# Designing a minibinder against RsmD

The target is the 16S rRNA (guanine(966)-N(2))-methyltransferase RsmD from an unclassified Chlamydiota bacterium.

Target sequence: MTLKIISGLFKGRVLKTPKGSSTRPTQGMLREAVFNICQNEIPDSKFLDLFAGSGAMGFEALSRGASHVTFVDQNRNATSCIKENIATLQMQAHTTLIPLNAARALEMLSKKSAQFDIIYIDPPYDIPFKLESVSPLLAPNGIVLLEERHNPKKPHAPQQAPHLQFKETRRFGIALLSIFHYIS

Starting binder sequence: SEALRRRVEAFAADARRRHGIEVTIEELDDDEDPDGVIFFLDLRKDGKEQTFFVWDNKTLDDLRRYVLGD

Modelled complex:
């Protein structure tokens, strides 16, 4: 399986994806929507791809002008694949890859006083994730994008978290994308 | 592994000696591999800092090429 970068410096570059990863037709639409929503914030931004998987979001952010992308994933197939793609793009100076689970990675980033302009969150949908855990890592005017599975039998109720203002939720097939803005 | 640990320490010594890079190494347990160790490295020079993780010979070889040109 391969990943094709949609726009920016690396438009059209084909990157490797972890073996066993699935590709859905709506994944490209979702990725385009994410970067349309934050298009004015991406240039020179610090971007965190939490639960990176193939790294599709982080690599798109790099291509569109993010100054630094941090990828987090504990899966060795994912992290090895992301590492190869970073080398292929020669973007080692503009990336950090953290091969830890999200809780450990967030703890380490907090100790280093890391701050991000944009945080993208796509947890495995069988793993609960507390949105408030990323609030300490947001820069002024930071944005959080949370991907969740659509459950057609329940109304969607976005999480509430300190310092995060819910803006909207959009649906892309089986995925919901919720957008939050940091309030200091 | 002990062999990987020795190679990571050798890398740190080479980076310090050949390029004047300050290197901090921390070992982390690998929750996904009870026999595995993840090496967390902070490299600092001229006020710039960059973080790397090494968990096998391949990731170490890649880091040596990037930092040392080996």
């Amino acid at each position: 399986m391969t990943l094709k970068i949609i726009s920016g410096l690396f438009k059209g570059r084909v990157l490797k994806t972890p073996k066993g990863s699935s590709t859905r037709p709506t994944q490209g639409m979702l990725r385009e929507a994410v970067f349309n929503i934050c298009q004015n914030e991406i240039p020179d931004s610090k971007f965190l791809d939490l639960f990176a998987g193939s790294g599709a979001m982080g690599f798109e952010a790099l291509s569109r002008g993010a100054s630094h992308v941090t990828f987090v994933d504990q899966n060795r197939n994912a992290t090895s694949c992301i590492k190869e793609n970073i080398a292929t793009l020669q973007m080692q100076a503009h990336t950090t890859l953290i091969p830890l689970n999200a809780a450990r990675a967030l703890e380490m980033l907090s100790k280093k006083s890391a701050q991000f302009d944009i945080i993208y969150i796509d947890p495995p949908y069988d793993i609960p994730f507390k949105l408030e855990s990323v609030s300490p890592l947001l820069a002024p005017n930071g944005i959080v994008l949370l991907e969740e599975r659509h459950n057609p039998k329940k109304p969607h109720a976005p999480q509430q978290a300190p310092h995060l203002q819910f803006k909207e939720t959009r649906r892309f097939g089986i995925a919901l994308l919720s957008i939050f803005h940091y309030i200091s | 592994s002990e062999a990987l640990r020795r190679r990571v320490e050798a890398f740190a010594a080479d980076a310090r000696r050949r390029h004047g890079i300050e290197v901090t190494i921390e070992e982390l347990d690998d929750d996904e591999d009870p026999d595995g160790v993840i090496f967390f490295l902070d490299l600092r020079k001229d006020g710039k800092e960059q973080t790397f993780f090494v968990w096998d010979n391949k990731t170490l070889d890649d880091l040596r090429r990037y930092v040392l040109g080996d």

All structures and binding outcomes described here come from computation, not from measurement.

## Design 1: Phe53 to Leu

Q: The binder's Phe53, on its third strand, rests against the target's Leu97, Ile98, Pro99 and Met108. What happens when it becomes Leu?

A: Predicted affinity falls relative to the starting binder, which stays the best design so far. The variant has no reliably modelled binding position. Leucine is also hydrophobic, but is probably too small to cover this patch as the flat ring does.

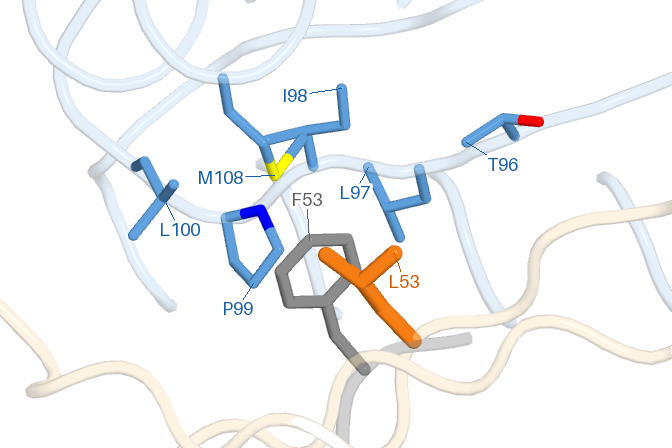
Phe53 to Leu beside target residues 96–100 and Met108, with the old side chain in gray, the new one in orange and the target's residues in blue. Throughout, dashed lines are the polar contacts of just the one model drawn; only those that persist from model to model count as bonds in the text.

## Design 2: Asp30 to Lys

Q: In a binder loop, Asp30 forms a salt bridge with the target's Arg76. What does Lys do here?

A: The modelled interface deteriorates, and the substitution is dropped. How this variant would sit on the target is uncertain, but the charge reversal likely turns an attraction to Arg76 into a repulsion.

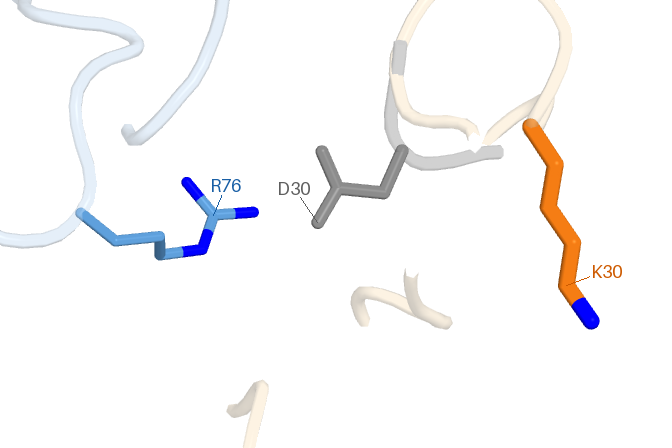
Asp30 to Lys near the target's Arg76, with the variant laid onto the earlier design's pose.

## Design 3: Asp42 to Glu

Q: Asp42, on the binder's second strand, makes a salt bridge with the target's Lys112. What follows from lengthening it to Glu?

A: Predicted affinity rises, making this the best design so far. Glu42 keeps the salt bridge, while the binder's Tyr66 loses a hydrogen bond to the backbone of the target's Ala93. The extra methylene may let the carboxylate reach the lysine more comfortably, though the contacts alone do not explain the gain.

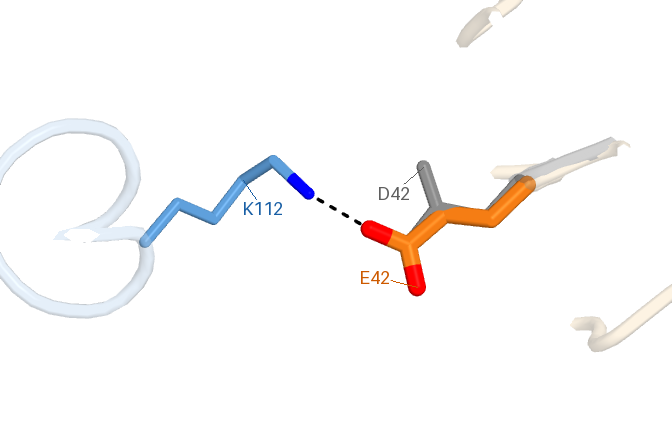
Asp42 to Glu beside the target's Lys112.

## Design 4: Glu32 to Leu

Q: With Glu42 in place, the binder's loop residue Glu32 lies against the target's Gln74 and Arg76. How does Leu compare?

A: Predicted affinity is essentially unchanged, so Glu32 stays. Leucine still touches Arg76 but no longer meets Gln74. The glutamate has no salt bridge to lose, which may be why its charge is dispensable.

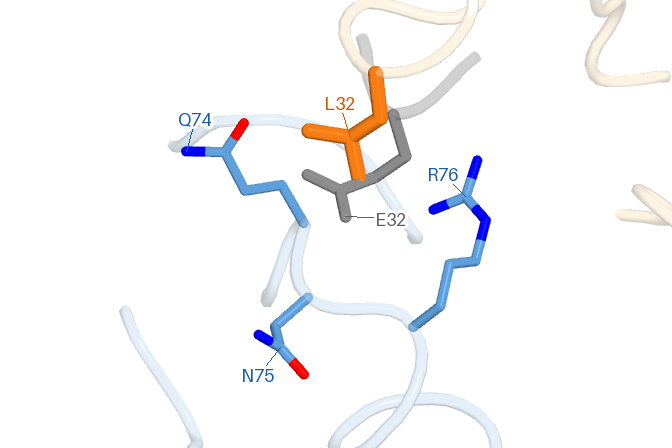
Glu32 to Leu near the target's Gln74, Asn75 and Arg76.

## Design 5: Leu28 to Gln

Q: Leu28, on the binder's first strand, makes a hydrophobic contact with the target's Leu100. What is the effect of Gln?

A: Predicted affinity falls sharply, and Leu28 is retained. No dependable bound arrangement emerges. Glutamine's polar amide probably pays a price for giving up water beside a leucine that offers it no side-chain hydrogen bond.

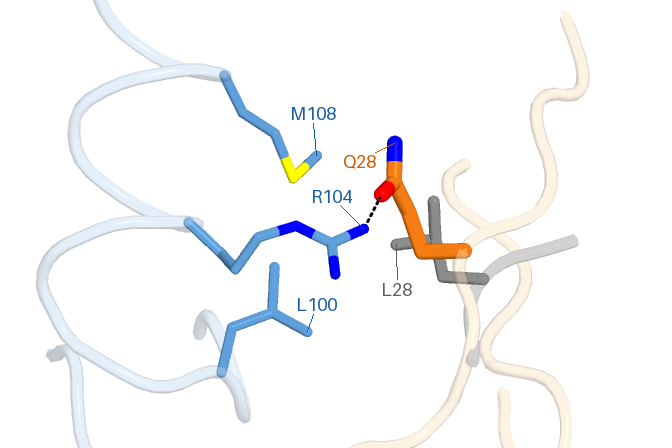
Leu28 to Gln near the target's Leu100, Arg104 and Met108.

## Design 6: Trp55 to His

Q: From a binder loop, Trp55 leans on the target's Arg76, Thr79 and Pro99. How does the design fare with His?

A: The modelled interface deteriorates badly, so the best design so far keeps its tryptophan. The variant cannot be placed on the target with confidence. The small, mostly neutral histidine ring probably gives up packing without offering a compensating attraction to this positively charged area.

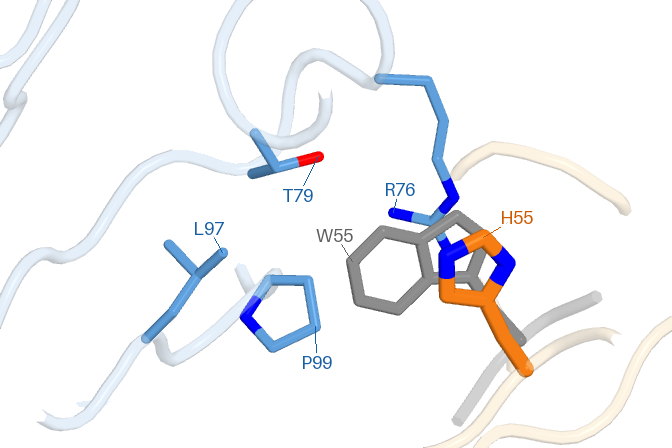
Trp55 to His near the target's Arg76, Thr79, Leu97 and Pro99.

## Design 7: Asp62 to Met

Q: Asp62, on the binder's second helix, forms a salt bridge with the target's Lys83. What comes of exchanging it for Met?

A: A large rise in predicted affinity makes this the best design so far, now carrying Glu42 and Met62. Methionine lies against Lys83, and the binder's Lys58 gains both packing and a salt bridge with the target's Glu84.

An exposed salt bridge can be worth little, because water competes for both charges. Methionine may gain more by covering the lysine's hydrocarbon stem, and removing the aspartate may also ease repulsion from Glu84.

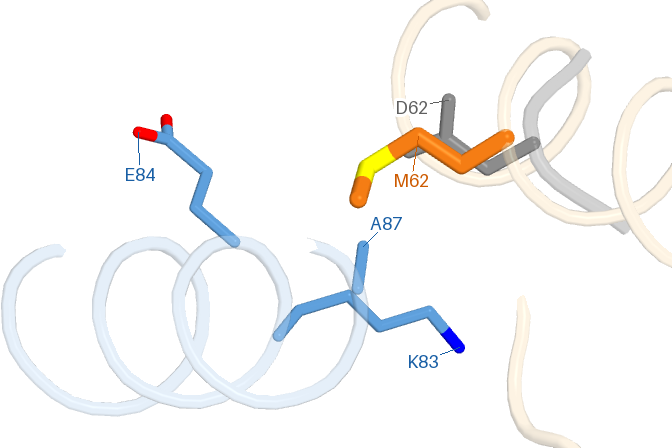
Asp62 to Met beside the target's Lys83, Glu84 and Ala87.

## Design 8: His19 to Arg

Q: His19, on the binder's first helix, has no persistent contact with the target. Does Arg make a difference?

A: Predicted affinity holds about level, and the substitution is not adopted. Arginine finds no lasting partner on the target either, so the position seems too remote to matter much.

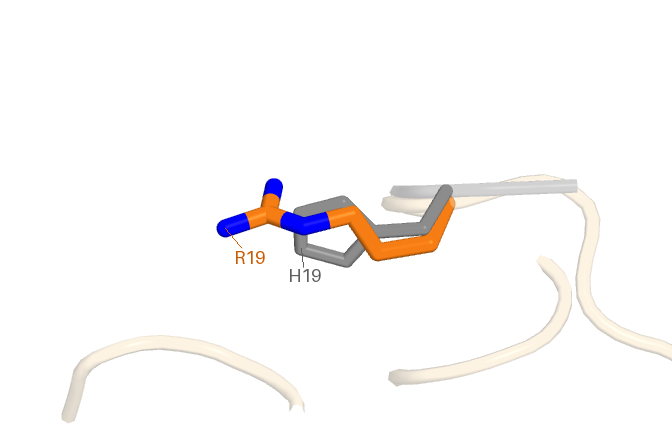
His19 to Arg, with no target residue close enough to be drawn.

## Design 9: Phe40 to Leu

Q: On the binder's second strand, Phe40 presses against the target's Met108. What happens with Leu?

A: The modelled interface improves, and Leu40 joins Glu42 and Met62 in the best design so far. Leucine keeps the Met108 contact. The contacts show no clear cause for the gain, but a smaller side chain may fit the methionine more easily. The same substitution lowers predicted affinity at position 53, where the ring spans a broader patch.

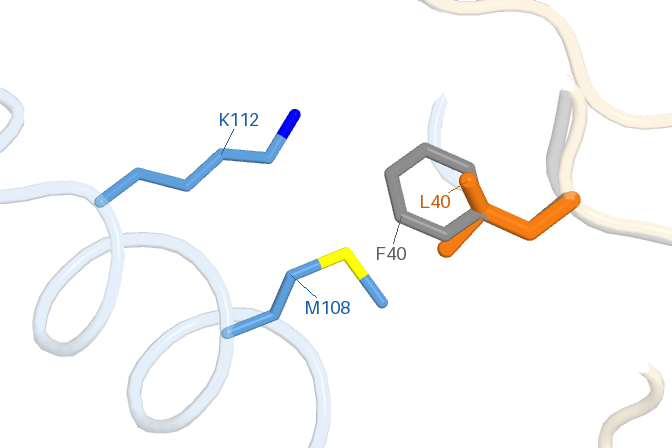
Phe40 to Leu near the target's Met108 and Lys112.

## Design 10: Met62 to Arg

Q: The binder's helical Met62 now touches both Lys83 and Glu84 of the target. What does Arg bring?

A: Predicted affinity falls steeply, so Met62 remains. Arginine touches Glu84 without forming a salt bridge and loses the Lys83 contact, plausibly through charge repulsion. Between these oppositely charged target residues, neutral methionine does better in the predictions than either aspartate or arginine.

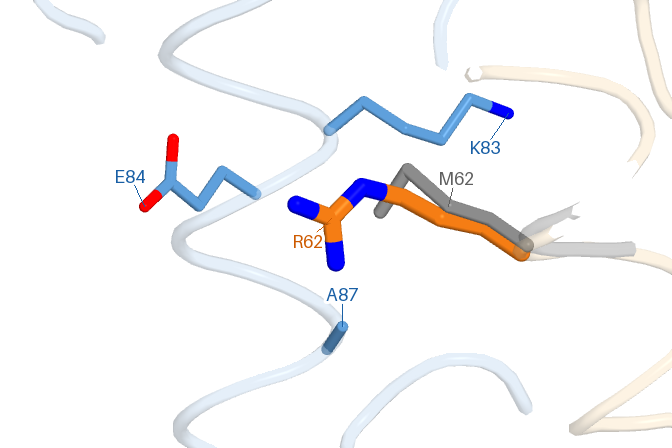
Met62 to Arg beside the target's Lys83, Glu84 and Ala87.

## Design 11: Asp30 to Thr

Q: The binder's Asp30 still pairs its charge with the target's Arg76. How does neutral Thr perform in this loop?

A: The modelled interface deteriorates, and Asp30 is kept. Threonine only grazes the target's Arg76 and Arg104, and the binder's neighbouring Asp31 loses its packing and salt bridge with Arg104. Together with the lysine result, this suggests that the negative charge itself matters and helps hold the loop against both arginines.

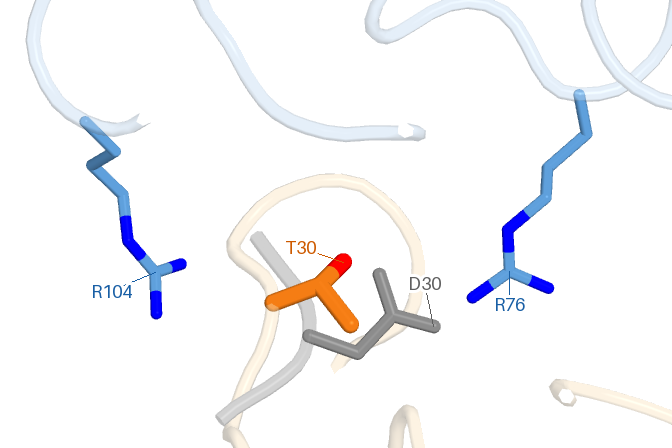
Asp30 to Thr near the target's Arg76 and Arg104.

## Design 12: Asp29 to Glu

Q: Asp29, on the binder's first strand, makes a backbone hydrogen bond with the target's Arg104. What does Glu change?

A: There is no appreciable shift in predicted affinity, and Asp29 stays. Glutamate makes the same hydrogen bond. A backbone contact is expected to depend little on side-chain length, and the charge is preserved too.

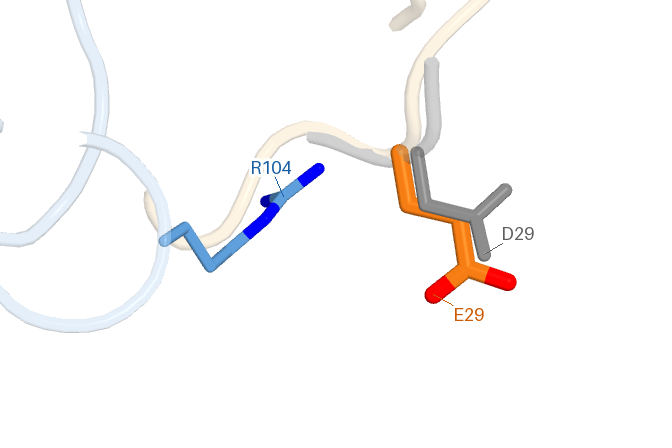
Asp29 to Glu beside the target's Arg104.

## Design 13: Trp55 to Glu

Q: The binder's Trp55 still covers the target's Arg76, Thr79 and Pro99. What results from putting Glu in this loop position?

A: Predicted affinity stays about the same, and the best design so far retains Trp55. Glutamate touches Arg76 and Pro99 and forms salt bridges with Arg76 and Lys83. The binder's Thr59 gains a hydrogen bond to Lys83, while its Phe53 loses contact with the target's Leu97.

The new polar interactions appear to offset the lost packing. Histidine supplies neither tryptophan's bulk nor glutamate's charge, which could explain the contrast.

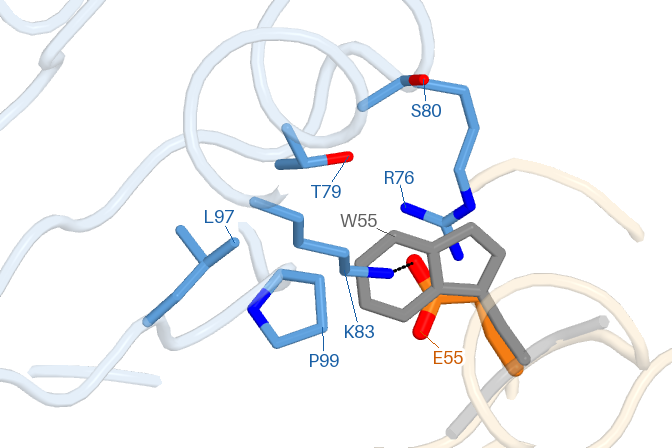
Trp55 to Glu among the target's Arg76, Thr79, Ser80, Lys83, Leu97 and Pro99.

## Design 14: Thr51 to Pro

Q: Thr51, on the binder's third strand, only brushes the target's Thr96 and Lys112. What does Pro do?

A: The modelled interface is much as before, so Thr51 is left in place. Proline makes the same faint contacts. It often disrupts strands because it lacks a backbone NH, but this position seems to accommodate it.

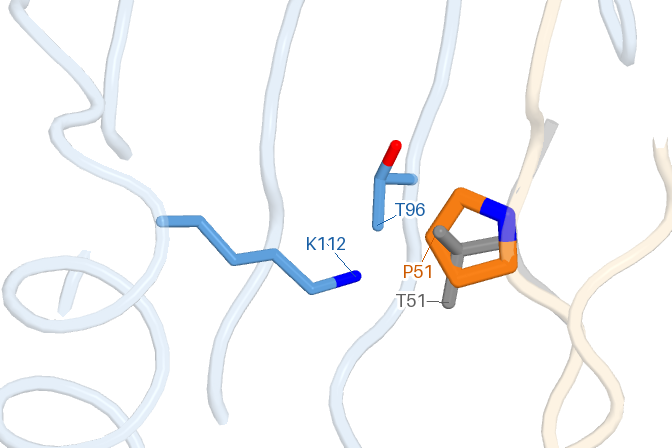
Thr51 to Pro near the target's Thr96 and Lys112.

## Design 15: Leu28 to Val

Q: The binder's Leu28 continues to sit against the target's Leu100. How does the shorter Val compare on this strand?

A: Predicted affinity hardly moves, and Leu28 is kept. Valine only skims the target's Leu100 and Arg104. The binder's Glu32 gains contact with the target's Asn75 and a hydrogen bond to the Arg76 backbone, while Phe53 loses its contact with Leu97.

These shifts may balance out. Set beside glutamine, valine suggests that nonpolar character matters more here than size.

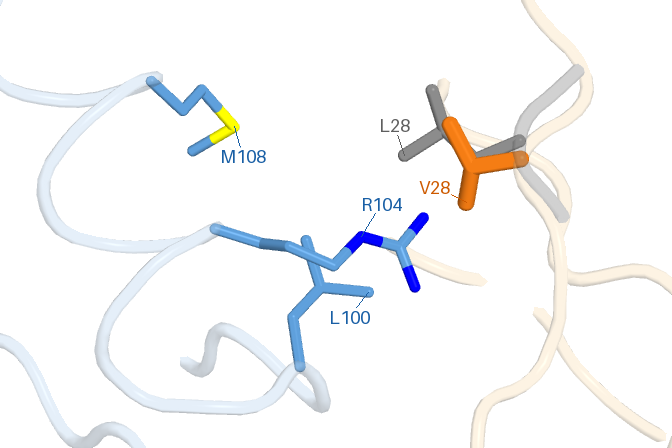
Leu28 to Val near the target's Leu100, Arg104 and Met108.

## Design 16: Tyr66 to Thr

Q: Tyr66, on the binder's second helix, rests on the target's Gln92. What is the result with Thr?

A: Predicted affinity falls a long way, and the substitution is dropped. Threonine still touches Gln92, so a lost partner does not account for the result. It probably covers less surface than the ring, and its branching close to the backbone suits a helix poorly.

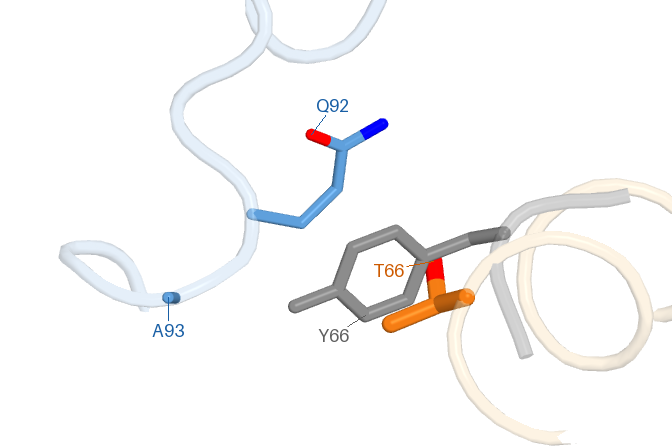
Tyr66 to Thr near the target's Gln92 and Ala93.

## The best design overall

Design 9 is the best overall, combining Asp42 to Glu, Asp62 to Met and Phe40 to Leu. Its predicted affinity is far above that of the starting binder, and its interface is modelled with confidence.

Final binder sequence: SEALRRRVEAFAADARRRHGIEVTIEELDDDEDPDGVIFLLELRKDGKEQTFFVWDNKTLDMLRRYVLGD

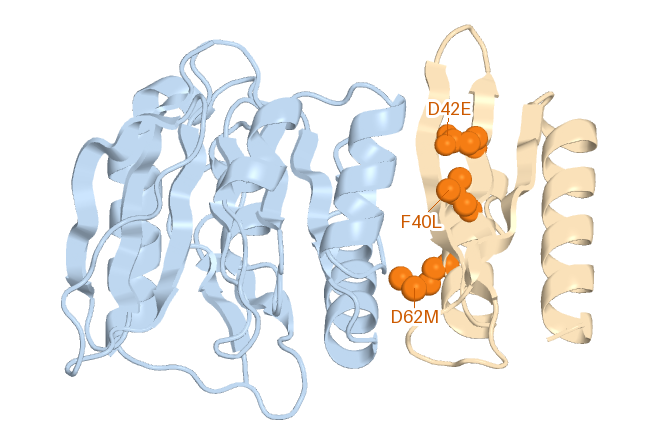
The whole final complex, with the target in pale blue, the binder in pale orange and the side chains that differ from the start as orange spheres.

## What this target wants from a binder

The predictions favor hydrophobic cover over the target's residues 97–100 and Met108. On the binder, that means Phe over Leu at 53, Leu over Phe at 40, and Leu or Val at 28. Ile38, which is not varied here, adds contact with the target's Pro99.

Around this patch, they favor acidic binder residues facing the target's basic ones: Asp30 for Arg76, the untested Asp31 for Arg104, and Glu over Asp at 42 for Lys112. Binder position 55 can offer either broad packing with Trp or salt bridges with Glu.

On the binder's second helix, they favor neutral Met62 against the target's Lys83 and Glu84, with Lys58 pairing with Glu84, and the large Tyr66 against Gln92. Binder positions 19, 29, 32 and 51 tolerate the one substitution tried at each.

The predictions argue against polar Gln at 28, losing the negative charge at 30, shrinking the rings at 53 or 66, His at 55, and Asp or Arg at 62.